Ranking antibody variants against a clostridial HPt domain

A histidine on a helix is the landmark of this site, flanked by leucines and, beyond them, a short loop. It belongs to the target, an HPt domain-containing protein from Clostridia, and the binder is an antibody Fv. Every structure and outcome here is predicted, and none rests on a binding measurement.

Target sequence: MEKDEKKMDIQKLSEETGCNLQAALGRLNGMEALYGRLLKKFIDDSTFQELKEAVKAEDLKAIETKAHTLKGTAANLGLDILSEKSHEIVCAVREGRPEETKALFAECEARYERILAALRRME

Starting design: VH: QVQLVQSGAEVKKPGASVKVSCKGSGYLSDFLALHWVRQAPGQRLEWIGEIFPNFGLTKYNQKFKGRVTLTVDISASTAYMELSSLRSEDTAVYYCARGGEGMSQGTLGIWGQGTLVTVSS VL: DVVMTQSPLSLPVTPGEPASISCRSSQSLVNSSGNNYLNWYLQKPGQSPQLLIYGASNRASGVPDRFSGSGSGTDFTLKISRVEAEDVGVYYCMQYLQSPNTFGQGTKVEIK

Structure prediction before any mutation:
């Protein structure tokens, strides 16, 4: 099967990301190998960069769509801080406050970069 | 309230392929995995595989190795199951299903209505 | 694959009486967390399966309290404290700890 799969240190990743990764692993039936593969796919996922470009372009439809995707993906992986920040962007667009999206994205980006740095050390 | 609506019944000849769709009423990104299950006449339910829509990761029951492909179209909120090289024993009702919010992977709390696939010469 | 074995396969019942269905797995369905990865489903005639019990003992939303699940490891039981006419159909247990997910043979509950 896979010959050289790096073992995941859930406690260390939880501390570095500020997220409860044990709960997400529990929803995956304790399957550490699967969780690791999903986290690695998240590292390569283009949704965040697409959101960044949508915010820069002030494309409200794309902002809402990409922020909603990031919210769902992050929640499924237990990256709750990122999911909450993404949700705030979704709400700003849906509730008619598009002027808030750049500031909210800056907060989202800070959390995303911290999380991605921690996940990349797992590689 | 999430609903899963499947495409209509299909009649196929042996050797053909079938592609069954499963459309969610919400974003596919809101749930971790979508599962496919079938039930041949008079038989138990049989798990076919799962797809993780946000990640493109699939897992298949080895019984169907090489004959089943699961895909998603995120923008259309639609998942697909394609089964190739059909045989008469593939005659079954095919279901898509997902877990409920907050439940562990594989609980299958929400089911589509089913799609009858009939394979006959 | 984990083999799931149900007993009985046919269960004629009188309305108002209790019913009990057994499910046995070829391997333990408990992981290190202590959770049991065993669900119960009811498939009424002509319908999709519906979830009754998840995690061996938790009733799904909207499921009447006459349904209860118990057991751990390899031996599981679904009980209906007082069978109603609407409870007829085929009951399946399913394990979801190990891939592929596998179902029992089904227990057909019918009014005698």
């Amino acid at each position: 099967m896979e010959k050289d799969e790096k073992k995941m240190d859930i406690q260390k990743l939880s501390e570095e990301t500020g997220c409860n990764l044990q709960a997400a692993l529990g929803r995956l039936n304790g399957m550490e190998a699967l969780y690791g593969r999903l986290l690695k796919k998240f590292i390569d996922d283009s949704t965040f960069q697409e959101l960044k470009e949508a915010v820069k372009a002030e494309d409200l439809k794309a902002i809402e769509t990409k922020a909603h995707t990031l919210k769902g993906t992050a929640a499924n992986l237990g990256l709750d801080i990122l999911s909450e920040k993404s949700h705030e962007i979704v709400c700003a667009v849906r509730e008619g406050r598009p002027e808030e999206t750049k500031a909210l994205f800056a907060e989202c980006e800070a959390r995303y970069e911290r999380i991605l740095a921690a996940l990349r050390r797992m590689e | 309230q999430v609903q899963l609506v499947q495409s209509g019944a299909e009649v196929k000849k042996p050797g053909a392929s079938v592609k069954v769709s499963c459309k969610g009423s919400g974003y596919l990104s809101d749930f971790l995995a979508l599962h496919w299950v079938r039930q041949a006449p008079g038989q138990r339910l049989e798990w076919i595989g799962e797809i993780f829509p946000n990640f493109g990761l699939t897992k298949y029951n080895q019984k169907f190795k090489g004959r089943v492909t699961l895909t998603v179209d995120i923008s259309a909120s639609t998942a697909y199951m394609e089964l190739s090289s059909l045989r008469s024993e593939d005659t079954a009702v095919y279901y898509c299903a997902r877990g409920g919010e907050g439940m562990s992977q594989g609980t299958l709390g929400i089911w589509g209505q089913g799609t009858l696939v009939t394979v006959s010469s | 694959d984990v083999v799931m074995t149900q007993s009985p396969l046919s269960l004629p019942v009188t309305p108002g009486e209790p019913a009990s269905i057994s499910c046995r797995s070829s391997q333990s369905l408990v992981n290190s967390s202590g959770n049991n990865y065993l669900n119960w489903y009811l498939q009424k005639p002509g319908q999709s399966p519906q979830l009754l019990i998840y995690g061996a003992s938790n009733r799904a939303s909207g499921v009447p309290d006459r349904f209860s699940g118990s057991g751990s490891g390899t031996d599981f039981t679904l009980k209906i404290s007082r069978v109603e006419a609407e409870d007829v159909g085929v009951y399946y247990c399913m394990q979801y700890l190990q891939s592929p997910n596998t179902f029992g043979q089904g227990t057909k509950v019918e009014i005698k």

Numbering is sequential along each chain. At the start, CDR-H1 and CDR-H2 lie across the target's helices, with heavy Y27 against that histidine, H68, while CDR-H3 and the light chain meet target R27, L28 and N29. Each step makes one substitution in the running best.

Step 1. Light S33L ranks better and becomes the running best. Neither serine nor leucine holds a steady contact with the target from this CDR-L1 position, so the contacts do not explain the gain.

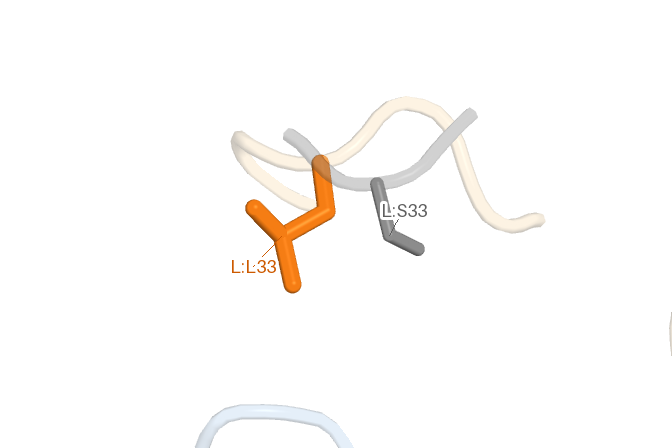
Light S33L, with the old side chain gray and the new one orange; target residues, blue in close-ups, are too distant to appear here. In every panel, a dashed line is a polar contact in that particular model; the discussion ignores those that don't recur across predictions.

Step 2. Heavy G99Y ranks far worse and is dropped. This CDR-H3 glycine has no lasting target contact, and the variant cannot be placed reliably. The loop may need glycine's small size or backbone freedom.

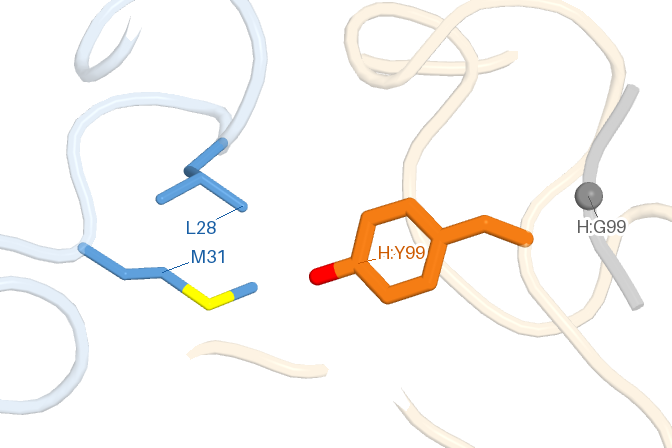
Heavy G99Y with target L28 and M31.

Step 3. With heavy L32W, predicted affinity decreases sharply, so leucine stays. It sits in CDR-H1 against target L28 and N76, whereas tryptophan leaves the binding mode uncertain. The indole is probably too large for that space.

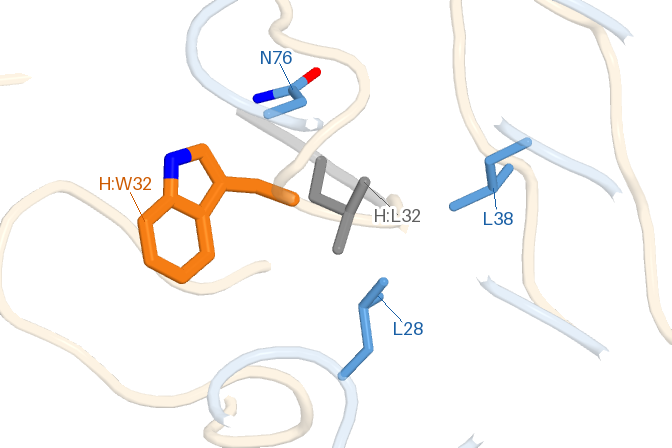
Heavy L32W laid onto the earlier design's pose, with target L28, L38 and N76.

Step 4. Heavy L32A ranks far worse and is discarded. No dependable complex emerges, plausibly because a methyl group cannot fill the space that leucine occupies against target L28 and N76.

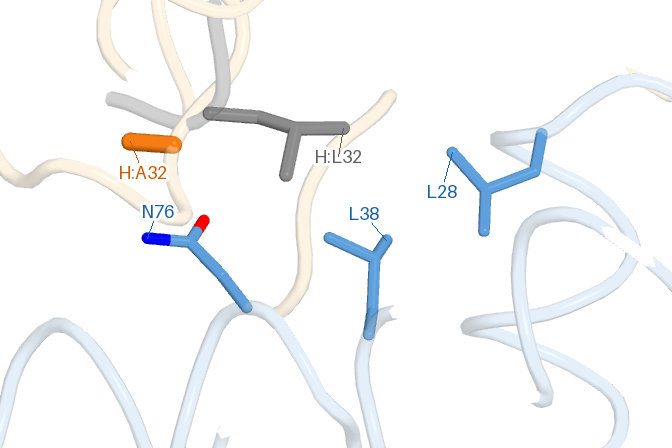
Heavy L32A with target L28, L38 and N76.

Step 5. Heavy F52A brings a large decrease in predicted affinity and is rejected. The CDR-H2 phenylalanine covers target L34 and L38, and with alanine the antibody's placement becomes doubtful. This nonpolar patch seems to need a sizeable hydrophobic partner.

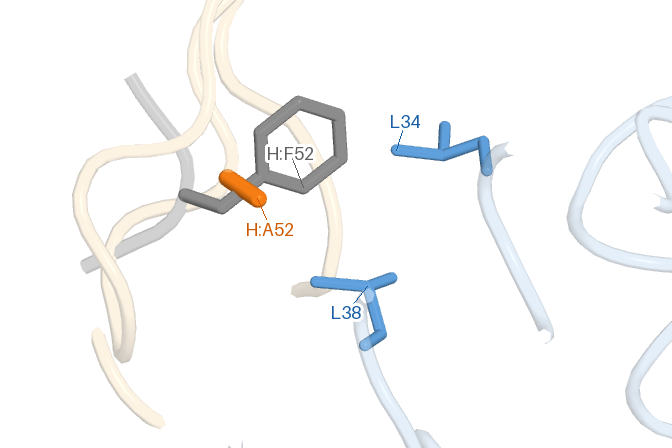
Heavy F52A with target L34 and L38.

Step 6. Heavy S104L ranks far worse, leaving serine in CDR-H3. Serine touches target R27 and hydrogen-bonds to target N29. Leucine is bulkier and lacks the hydroxyl, and either difference could explain why the variant has no well-defined pose.

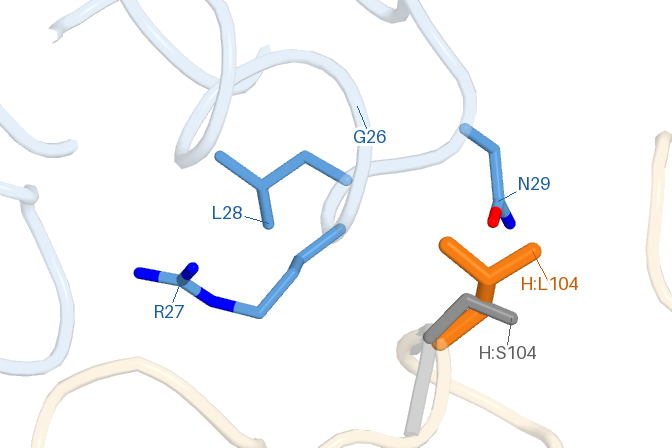
Heavy S104L laid onto the earlier design's pose, with target G26, R27, L28 and N29.

Step 7. For heavy L32F, predicted affinity decreases steeply, and the running best stands. Leucine's packing against target L28 and N76 gives way to an uncertain complex. Phenylalanine is also hydrophobic, so shape appears to matter here.

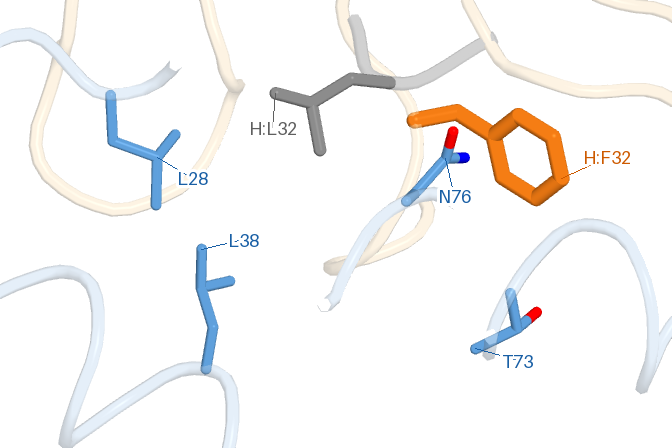
Heavy L32F with target L28, L38, T73 and N76.

Step 8. Light N31V ranks far worse and is set aside. The CDR-L1 asparagine hydrogen-bonds to the backbone of target N29. Valine's side chain cannot do so, which may be why the variant finds no convincing position.

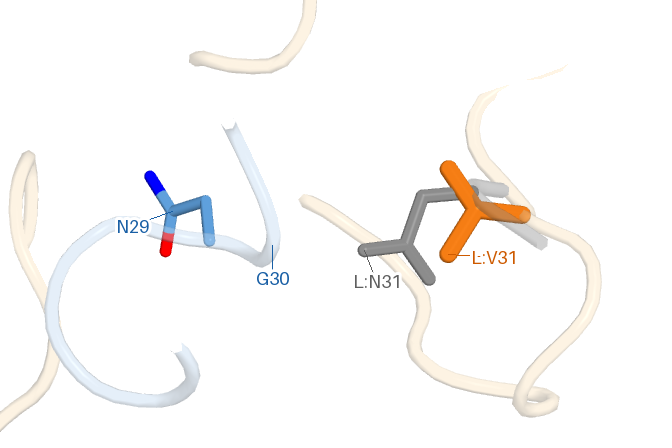
Light N31V with target N29 and G30.

Step 9. Heavy D30K greatly decreases predicted affinity, so aspartate remains. From CDR-H1 it hydrogen-bonds to target H68, while the lysine variant has no trustworthy pose. A longer, positively charged side chain is probably a poor partner for the histidine.

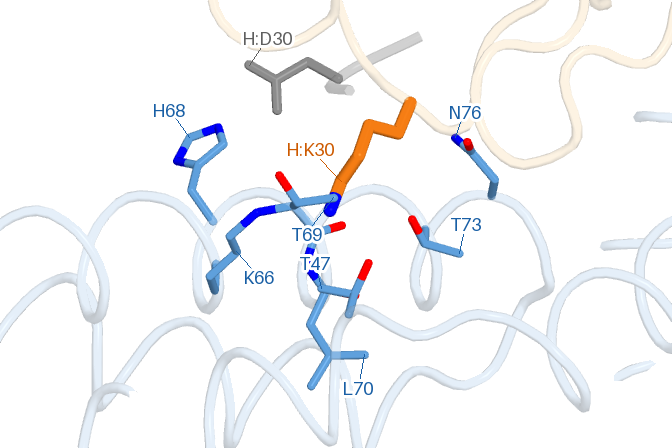
Heavy D30K laid onto the earlier design's pose, with target residues including K66, H68, T69 and N76.

Step 10. Heavy N54Q ranks far worse and is not kept. In the running best, this CDR-H2 asparagine rests on target T73 and hydrogen-bonds to target N76. Glutamine retains the amide, yet the complex becomes uncertain, suggesting that one extra methylene puts the group out of position.

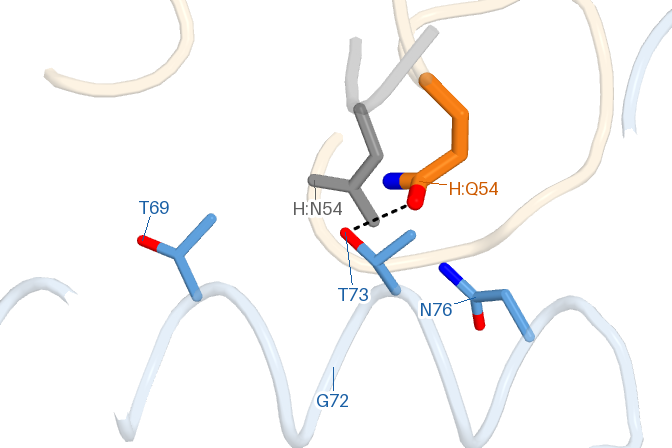
Heavy N54Q with target T69, G72, T73 and N76.

Step 11. Heavy L32Q ranks worse, and leucine is retained. Glutamine gives up the contacts with target L28 and N76, and neighbouring heavy F31 now meets target L38, N76 and L77. Heavy Y27 loses target H68 and R94, and heavy S29 loses target T69. A polar residue here seems to change how CDR-H1 sits.

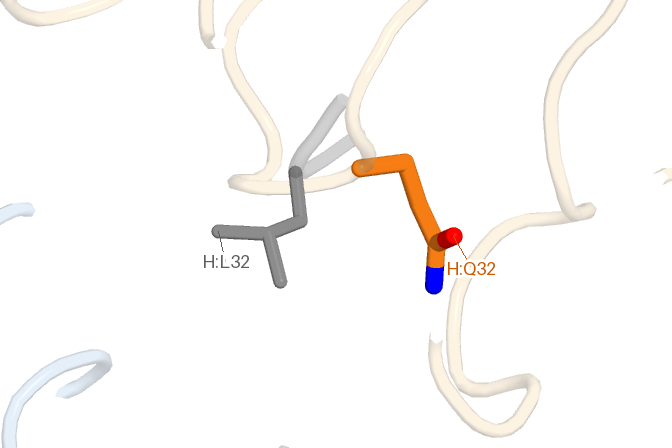
Heavy L32Q, with the old binder laid onto the new pose and no target residue near enough to draw.

Step 12. With light Y37L, predicted affinity increases greatly, giving a new running best. The CDR-L1 tyrosine lies against target N29 and hydrogen-bonds to its backbone. Leucine keeps the packing without the bond, and light L33 now reaches target G30. The smaller side chain may let the two loops fit more closely, outweighing the lost bond.

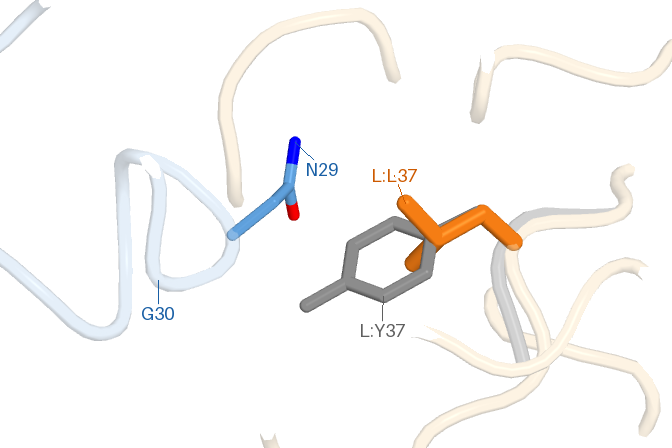
Light Y37L with target N29 and G30.

Step 13. Heavy F52L ranks about the same, so phenylalanine stays. Leucine holds target L38 but not L34. Heavy N54 and F55 gain contacts with target N76, and heavy M103 with target G26. In exchange, heavy F31 loses its backbone hydrogen bond to target N76, and heavy S104 loses target R27 and N29. Unlike alanine, leucine apparently supplies enough nonpolar bulk.

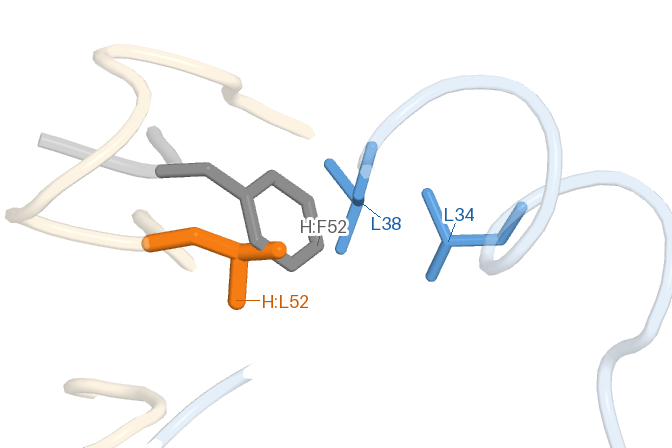
Heavy F52L with target L34 and L38.

Step 14. Heavy L28I ranks better and is carried forward. Neither side chain steadily touches the target, but heavy Y27 gains packing against target R94, and heavy D30 against target H68. The beta-branched isoleucine may shape CDR-H1 so that these neighbours are better placed.

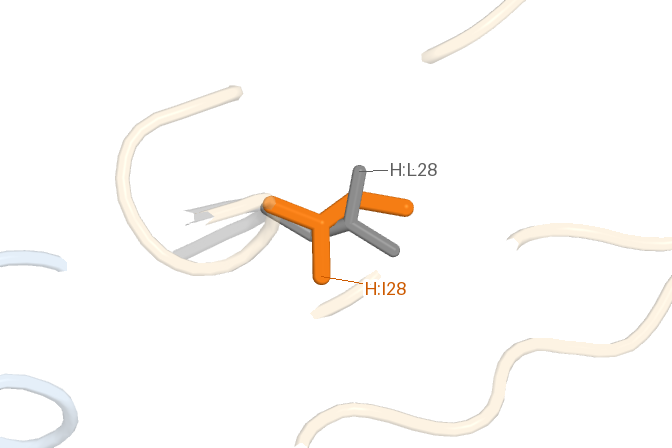
Heavy L28I, with no target residue near enough to draw.

Step 15. Heavy L32F, now made in the updated running best, ranks far worse and is dropped. This time phenylalanine contacts target L28 and N76, just as leucine does. The contacts alone do not account for the loss, though the rigid ring may fit less comfortably.

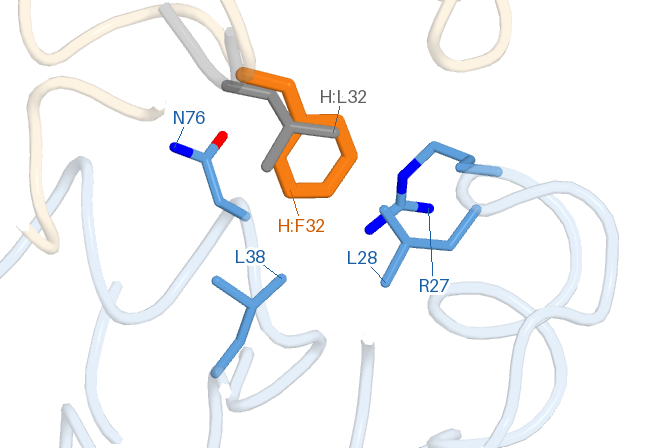
Heavy L32F with target R27, L28, L38 and N76.

Step 16. With heavy L32D, predicted affinity decreases sharply, and leucine is kept. Aspartate makes no stable contact, and heavy F31 takes over target L28 and N76 while also touching target A24. Heavy Y27 loses target H68 and R94. The shift resembles that with glutamine, and the cost of burying a charge beside a leucine is a likely cause.

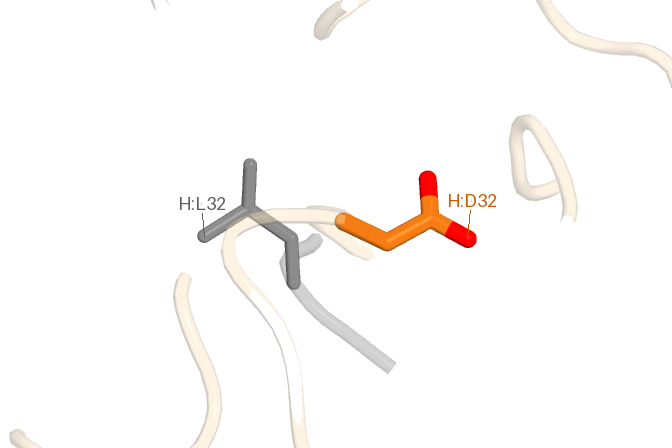
Heavy L32D, with the old binder laid onto the new pose and no target residue near enough to draw.

Step 17. Light N101Y leaves predicted affinity essentially unchanged and is not adopted. Neither residue engages the target steadily from this CDR-L3 position, which is consistent with a neutral result.

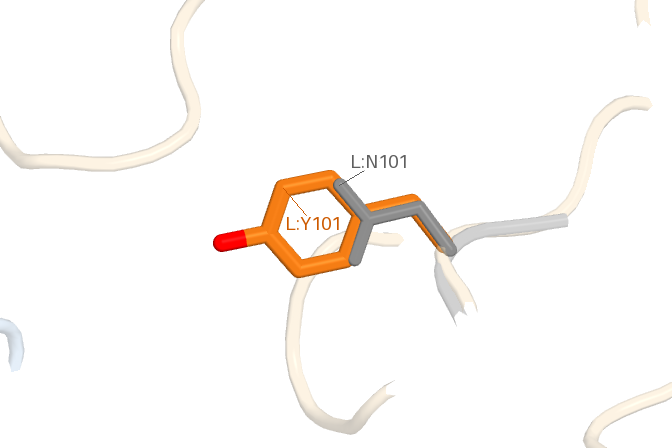
Light N101Y, with no target residue near enough to draw.

The best design overall combines light S33L/Y37L with heavy L28I. It ranks far better than the start, and its interface is predicted with confidence.

Final design: VH: QVQLVQSGAEVKKPGASVKVSCKGSGYISDFLALHWVRQAPGQRLEWIGEIFPNFGLTKYNQKFKGRVTLTVDISASTAYMELSSLRSEDTAVYYCARGGEGMSQGTLGIWGQGTLVTVSS VL: DVVMTQSPLSLPVTPGEPASISCRSSQSLVNSLGNNLLNWYLQKPGQSPQLLIYGASNRASGVPDRFSGSGSGTDFTLKISRVEAEDVGVYYCMQYLQSPNTFGQGTKVEIK

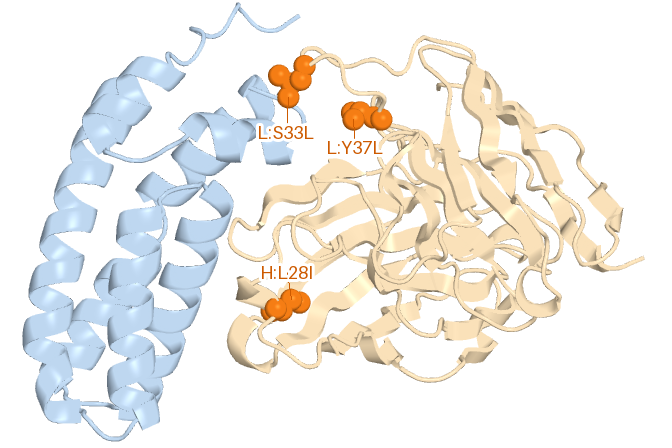
The whole final complex, with the target pale blue, the binder pale orange and the side chains that differ from the start as orange spheres.

Along the target's helices, the predictions favor closely fitted heavy-chain residues. Heavy position 32 prefers leucine against target L28 and N76, over the smaller, aromatic, polar and charged alternatives tried. Heavy position 52 needs hydrophobic bulk over target L38, from phenylalanine or leucine. Heavy F55 and L57 extend that cover, and heavy Y27 spans target H68 and R94, though none of these is varied. Heavy D30 beside target H68 and heavy N54 beside target T73 are favored as short hydrogen-bonding side chains.

Around target N29, the predictions favor small polar residues at heavy S104 and light N31, with leucines at light positions 33 and 37 against the loop. Behind the interface, they prefer isoleucine at heavy position 28 and glycine at heavy position 99. They argue against lengthening the short polar side chains or making them hydrophobic, removing the cover from the target's leucines, and placing aromatic rings at heavy positions 32 and 99.